The target was a KH domain-containing protein from Pentapetalae.

Target sequence: MPLSRLPPPSAVEMVIPGHAVGKVMGKGGSNIDNIRKISGAAVDIIDSKSSRGDQIAIISGTQEQKRAAENLIQAFIMAT

Starting minibinder: SDEEEEDEAAREFAKRKAKLQKRYIPKFYEILDELKKVINDPEKKEKELDKMMKLMEEFKKEYKKLKKEFEAALS

Predicted starting complex, target first:
């Protein structure tokens, strides 16, 4: 059965390794809040149920907004 | 009318927010590109992280100023 009417803009899923979760979030969520504001994307963080503490970022918005959020998160991952 | 003035203020805020984002996003992409070059150098990675945190703080200050101007336009 096809999804209805018009497909929604697809969300992008991105794994955040457990070692980087703290830095991506920042104290009190400060970094992830800034990522949302800078990119304009909606970013939800959910538990991947990984024993390593990995989490999944679910990113939605325009193509440009999603790309910006991914790159910002990737920068934090690479810097950690 | 008050509704039209509020709509105009909201459009101006959205426009200036988008302009602010466009000014800052390439600066973060430059940091990402540098991190790719120095991924195996802990000292250089720490310097890039410091740059990223400072740049985010700069963005936060500018965003707060825009939001304050927007809220003033609604009064």
């Amino acid at each position: 059965m096809p999804l209805s009417r018009l497909p929604p803009p697809s969300a992008v899923e991105m794994v955040i390794p457990g070692h980087a979760v703290g830095k991506v979030m920042g104290k009190g969520g400060s970094n992830i809040d800034n990522i949302r504001k800078i990119s304009g994307a909606a970013v939800d963080i959910i538990d991947s149920k990984s024993s390593r503490g990995d989490q999944i970022a679910i990113i939605s918005g325009t193509q440009e907004q999603k790309r910006a959020a991914e790159n910002l998160i990737q920068a934090f991952i690479m810097a950690t | 009318s008050d509704e039209e003035e509020e709509d105009e203020a909201a459009r101006e805020f959205a426009k200036r927010k988008a302009k602010l984002q466009k000014r800052y996003i390439p600066k973060f992409y430059e940091i990402l590109d540098e991190l790719k070059k120095v991924i195996n150098d802990p000292e250089k990675k720490e310097k890039e992280l410091d740059k990223m945190m400072k740049l985010m703080e700069e963005f936060k200050k500018e965003y707060k100023k825009l939001k304050k101007e927007f809220e003033a336009a609604l009064s």

All structures and binding effects described here were computed, so they are predictions rather than experimental findings.

## Mutant 1: Q21F and L35M

Replacing binder Gln21 with phenylalanine and Leu35 with methionine was predicted to diminish binding sharply, and gave no reliable complex. In the starting design's first helix, Gln21 had hydrogen-bonded to the backbone of target Lys37 and rested against Ile38, while Leu35 lay on target Ala75, Met78 and Ala79. Phenylalanine cannot make that hydrogen bond, though either replacement could have been responsible.

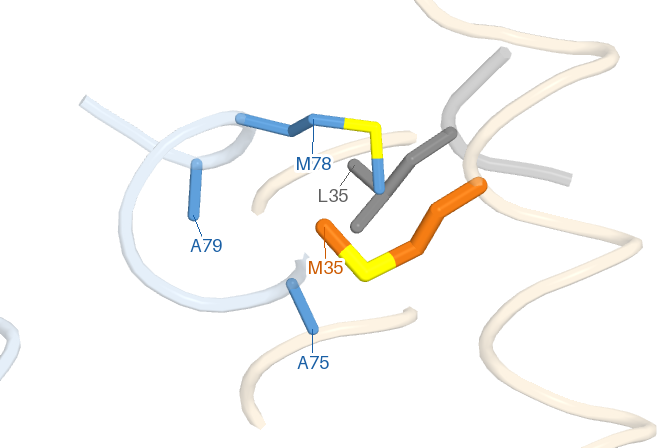
L35M beside target Ala75, Met78 and Ala79, with the old side chain gray, the new one orange and target residues blue. Each close-up shows one of several predicted models, with close polar atoms joined by dashes; some don't hold up in repeat predictions, and the text doesn't count them.

## Mutant 2: K36F and K45Y

The pair K36F and K45Y came out far behind in the prediction, without a credible binding mode. Binder Lys36 had leaned on target Met78, and Lys45, in the second helix, on target Ala79. Lysine's flexible chain can lie along a nonpolar surface with its charge in water, which rigid rings may have been unable to imitate.

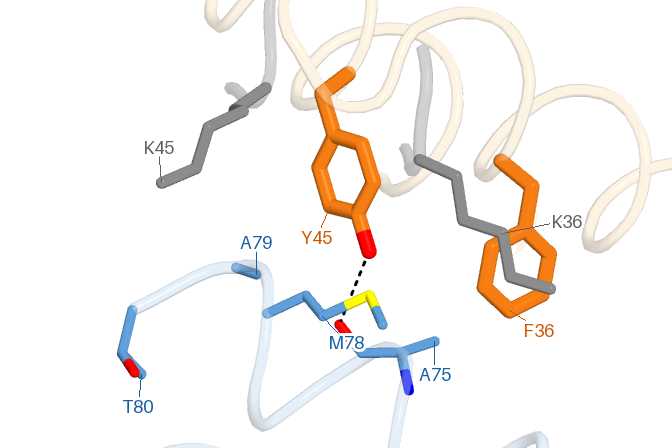
K45Y and K36F near target Ala75, Met78, Ala79 and Thr80.

## Mutant 3: K45Q and M56G

With K45Q and M56G, the binder was predicted to bind much worse and could not be placed with confidence. Met56, in its second helix, had covered target Asn34, Ile35, Ile38 and Phe76. Glycine removes that side chain and tends to destabilize helices, a plausible cause, although Lys45 was lost too.

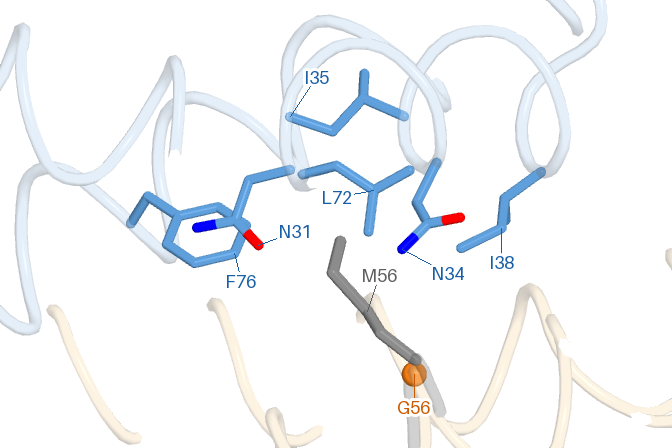
M56G overlaid on the incumbent's pose, near target Asn34, Ile35, Ile38 and Phe76.

## Mutant 4: Y29K and L35Y

Together, Y29K and L35Y were predicted to be severely damaging, leaving the docking uncertain. Binder Tyr29 had sat against target Ala68 and Asn71. A lysine there might be repelled by nearby target Arg67, and tyrosine might be too bulky for the spot binder Leu35 had occupied.

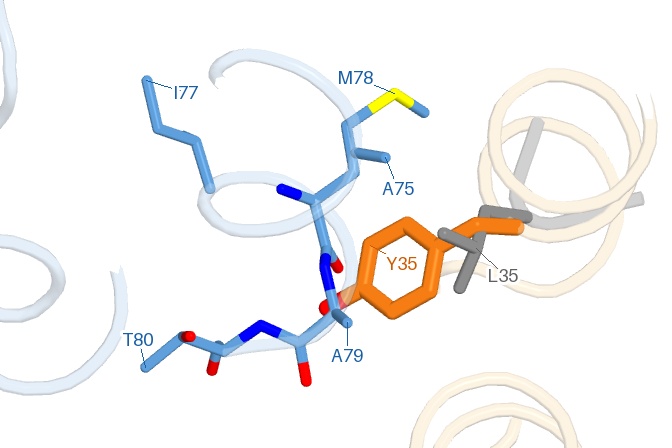
L35Y overlaid on the incumbent's pose, near target Ala75, Met78 and Ala79.

## Mutant 5: L32D and F59Y

Combining L32D with F59Y was predicted to diminish binding greatly, and no dependable pose emerged. Binder Leu32 had contacted target Asn71, Gln74 and Ala75, while Phe59 lay against target Lys37 and Ile38. Burying aspartate's charge seemed the likelier problem, but the added hydroxyl at binder position 59 was never tested alone.

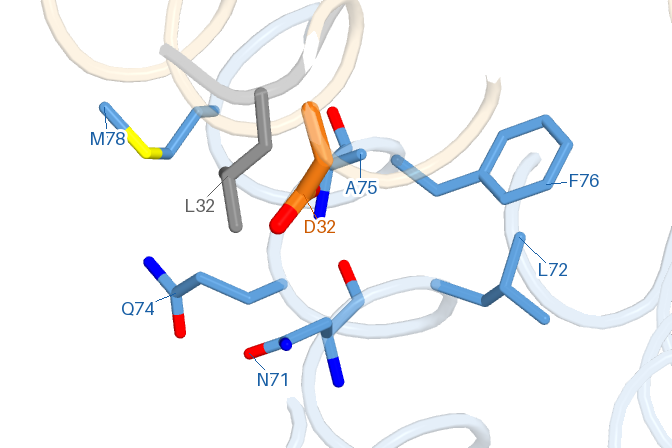
L32D overlaid on the incumbent's pose, near target Asn71, Gln74 and Ala75.

## Mutant 6: K36W

On its own, K36W came out far behind in the prediction, with no convincing complex. Binder Lys36 had touched only target Met78, so its contacts hardly explained so large an effect. Together with the K36F pair, the result suggested that this position accommodated aromatic bulk poorly.

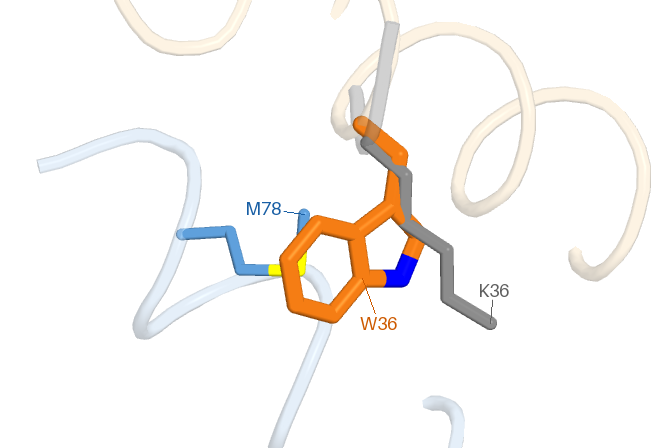
K36W beside target Met78.

## Mutant 7: Y29E and L32I

The replacements Y29E and L32I were predicted to boost binding, and this mutant became the incumbent. Binder Ile32 kept leucine's contacts with target Asn71 and Ala75 and exchanged Gln74 for the hydrophobic Leu72. Binder Glu29 gave up tyrosine's packing and only grazed target Arg67 and Asn71, while binder Met56 lost touch with target Asn34. Better nonpolar fit or an acid near the arginine could each have helped.

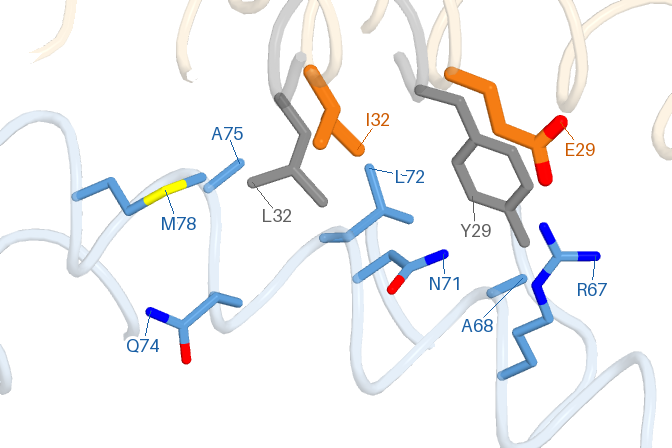
L32I and Y29E near target Arg67, Ala68, Asn71, Leu72 and Ala75.

## Mutant 8: K45F and M52L

A mutant carrying K45F and M52L was predicted to bind far worse and had no trustworthy pose. In the incumbent, Lys45 hydrogen-bonded to the backbone of target Met78 besides touching Ala79, and Met52 lay on target Ala75 and Phe76. Phenylalanine could not supply that bond, and branched leucine may have fitted differently from methionine.

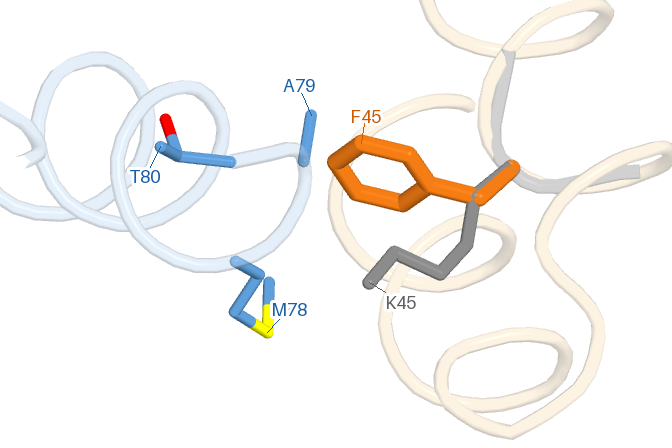
K45F overlaid on the incumbent's pose, near target Met78, Ala79 and Thr80.

## Mutant 9: L49I and M56Q

The prediction put L49I with M56Q far behind the incumbent. Binder Leu49 had reached target Lys23, Phe76 and Ala79, whereas isoleucine kept only Ala79. Binder Gln56 gained a hydrogen bond to target Asn34 and still touched Phe76, but lost Ile38. Binder Met53 also parted from target Asn31. The new bond apparently did not make up for the lost hydrophobic packing.

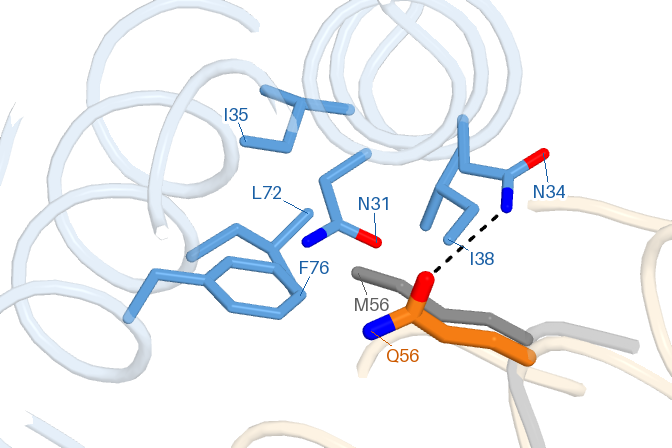
M56Q among target Asn34, Ile35, Ile38 and Phe76.

## Mutant 10: I32N and M56R

Introducing I32N and M56R was predicted to be very damaging, and left the binder's placement unresolved. Its Ile32 had packed against target Asn71, Leu72 and Ala75, and its Met56 against target Ile38 and Phe76. Both replacements put polar groups on largely nonpolar surfaces, probably at a heavy cost in shedding water.

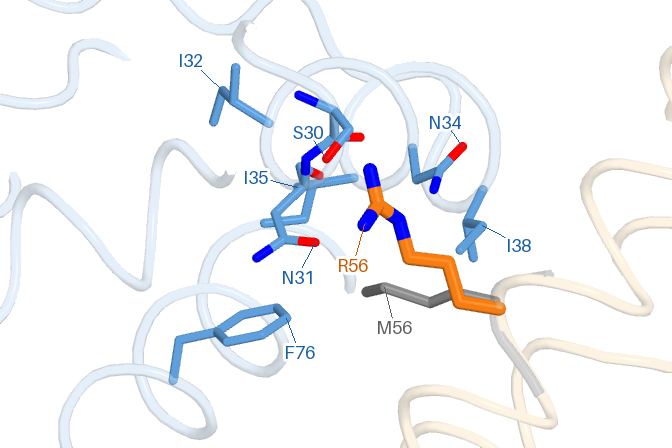
M56R overlaid on the incumbent's pose, near target Asn34, Ile38 and Phe76.

## Mutant 11: L35I and I39L

Making L35I and I39L was predicted to be advantageous, and both were carried forward. Binder Leu35 had been touching target Ala75 and Met78, and isoleucine touched Met78 and Ala79 instead. In the binder's loop, Leu39 met target Met78 just as isoleucine had, while binder Met56 regained target Asn34. Neither replacement changed size or polarity, so the benefit presumably came from shape.

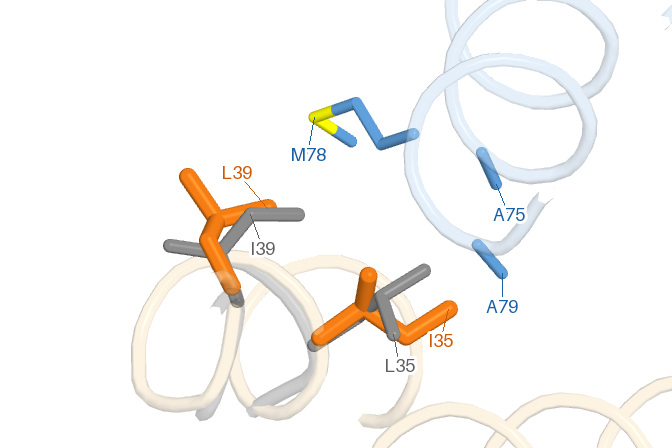
L35I and I39L beside target Ala75, Met78 and Ala79.

## Mutant 12: Q21L and L49V

With Q21L and L49V, predicted binding diminished steeply, and no reliable arrangement was found. Leucine could not reproduce the hydrogen bond from binder Gln21 to the backbone of target Lys37. Valine at binder position 49, branched near the backbone like the earlier isoleucine, may have fallen short of target Phe76.

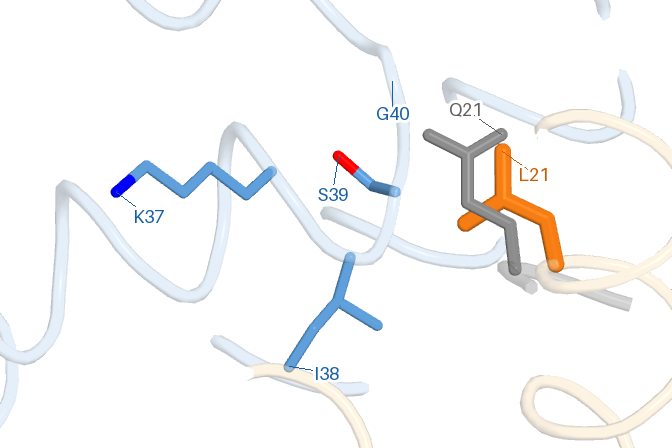
Q21L near target Lys37, Ile38, Ser39 and Gly40.

## Mutant 13: K60M

The single replacement K60M came out ahead in the prediction and joined the incumbent. Lys60, in the binder's second helix, had only brushed target Asn34. Methionine settled against both Asn34 and Lys37, although binder Met56 lost its own Asn34 contact. An uncharged chain probably lay more comfortably along the target's lysine than another positive charge could.

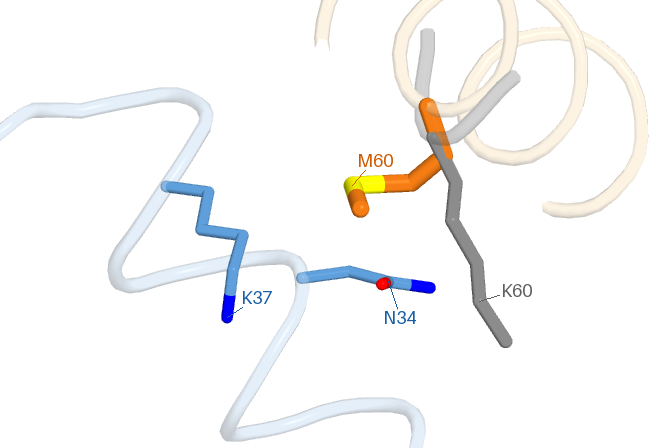
K60M beside target Asn34 and Lys37.

## Mutant 14: E29D and L49M

The mutant with E29D and L49M was predicted to bind better and took over as the incumbent. Binder Glu29 had by then formed a salt bridge with target Arg67. The shorter aspartate kept it and added a hydrogen bond to target Asn71. Binder Met49 held target Phe76 and Ala79 but not Lys23, and binder Met53 lost target Asn31. The added bond was an appealing explanation, but its effect was not separated from the methionine's.

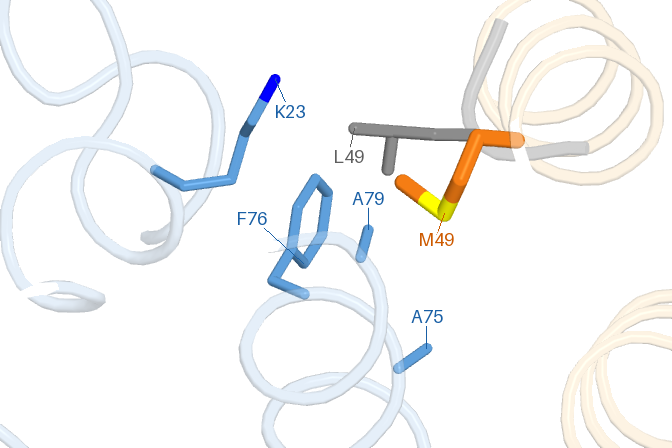
L49M near target Lys23, Ala75, Phe76 and Ala79.

## Mutant 15: Q21R and F28L

Together, Q21R and F28L were predicted to be tolerated, with no clear gain, so the incumbent stayed. Binder Arg21 hydrogen-bonded to the backbone of target Ile38 as well as Lys37. Binder Leu28 scarcely reached target Ile38 and Leu72, where phenylalanine had packed. A gain and a loss may have cancelled, or both effects may have been small.

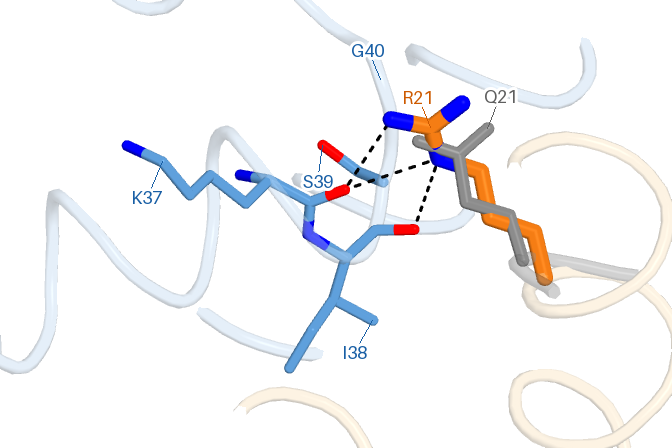
Q21R near target Lys37, Ile38, Ser39 and Gly40.

## Mutant 16: I25V and M52F

Predicted binding was essentially unchanged by I25V and M52F, and neither was kept. Valine preserved binder Ile25's contact with target Ala68, while binder Phe52 added target Leu72 to Ala75 and Phe76. Elsewhere, binder Met56 recovered target Asn34 and binder Lys45 stopped packing against target Ala79. There was evidently room for a ring at binder position 52, without a net benefit in this pairing.

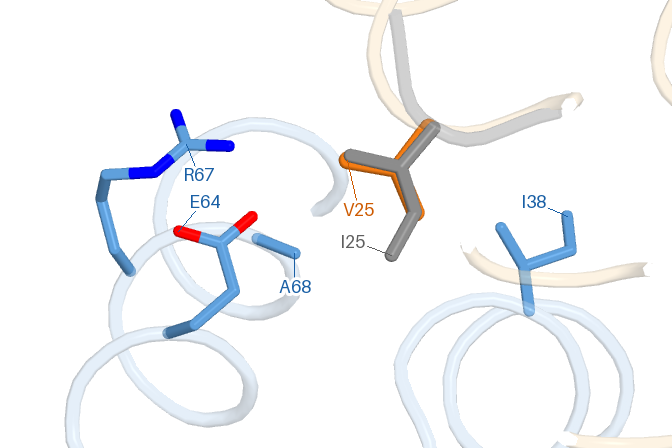
I25V near target Ile38, Glu64, Arg67 and Ala68.

## Mutant 17: Q21N and I25L

The combination of Q21N and I25L came out behind in the prediction, though less drastically than the earlier losses. Binder Asn21 only skimmed target Lys37 through Gly40, apparently too short for glutamine's hydrogen bond. Binder Leu25 added target Ile38 to its Ala68 contact, and binder Lys17 picked up a bond to the backbone of target Lys37. However, binder Asp29 lost its bond to target Asn71, so the cost may have been spread across sites.

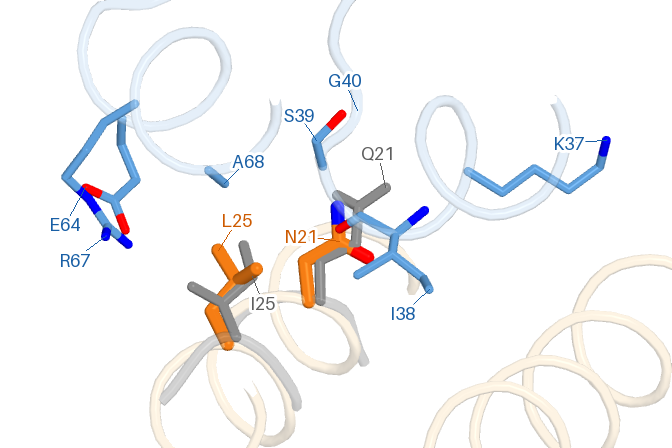
I25L and Q21N near target Lys37, Ile38, Gly40 and Ala68.

## Mutant 18: L39I

Reverting the binder's loop residue with L39I made no appreciable difference to predicted binding, and the incumbent kept leucine. Both side chains rested on target Met78. This suggested that L35I had supplied the gain in mutant 11, although the surrounding sequence had changed since then.

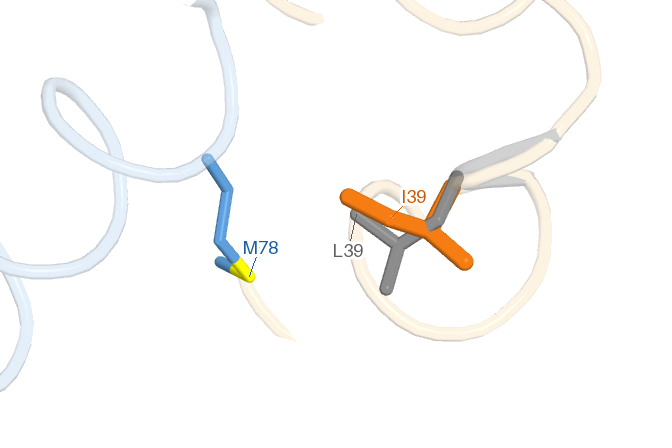
L39I beside target Met78.

## Mutant 19: K45D and F59M

Pairing K45D with F59M was predicted to diminish binding severely, and yielded no confident complex. Aspartate could not donate binder Lys45's hydrogen bond to the backbone of target Met78, and methionine lacked the flat face that binder Phe59 presented to target Lys37 and Ile38. Either could have mattered.

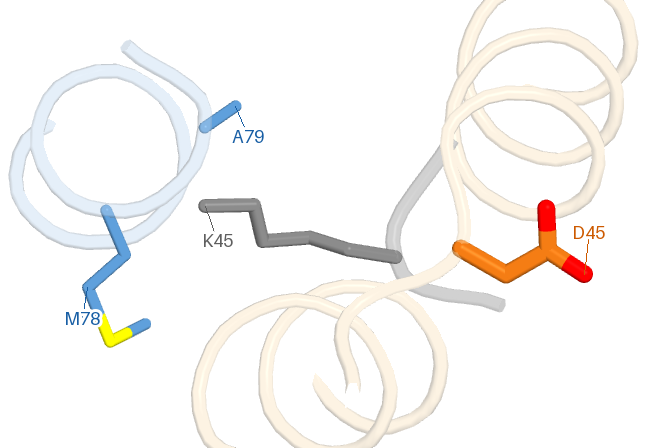
K45D overlaid on the incumbent's pose, near target Met78 and Ala79.

## The best design and what the target favored

Mutant 14 was the best overall, with a confidently modelled interface and much better predicted binding than the start. It carried Y29D, L32I, L35I, I39L, L49M and K60M.

Final sequence: SDEEEEDEAAREFAKRKAKLQKRYIPKFDEIIDEIKKVLNDPEKKEKEMDKMMKLMEEFMKEYKKLKKEFEAALS

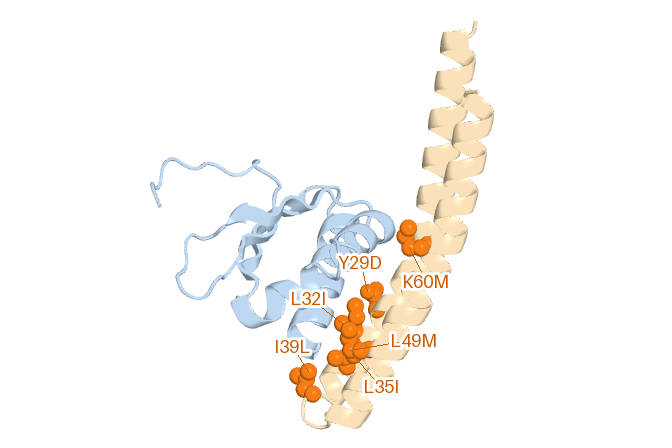
The final complex, with the target pale blue, the binder pale orange and side chains that differ from the start as orange spheres.

The predictions favored hydrophobic coverage of target Ile38, Leu72, Ala75, Phe76, Met78 and Ala79. The binder's first helix supplied this through Phe28, Ile32 and Ile35, and its loop through leucine or isoleucine at 39. Its second helix contributed methionines at 49, 52, 53 and 56, with phenylalanine also tolerated at 52. Binder Phe59, Met60 and Tyr63 lay along target Lys37, and methionine at 60 was the only predicted gain isolated by a single replacement.

Around that core, the predictions favored an acid at binder position 29 facing target Arg67, with aspartate also bonding to Asn71. They also favored long hydrogen-bond donors aimed at the target's backbone: glutamine or arginine at 21, and lysine at 45.

They argued most directly against tryptophan at binder position 36. On the weaker evidence of paired replacements, they also disfavored polar residues at 32 and 56, glycine at 56, isoleucine or valine at 49, methionine or tyrosine at 35, short or nonpolar side chains at 21, and giving up Lys45 or Phe59.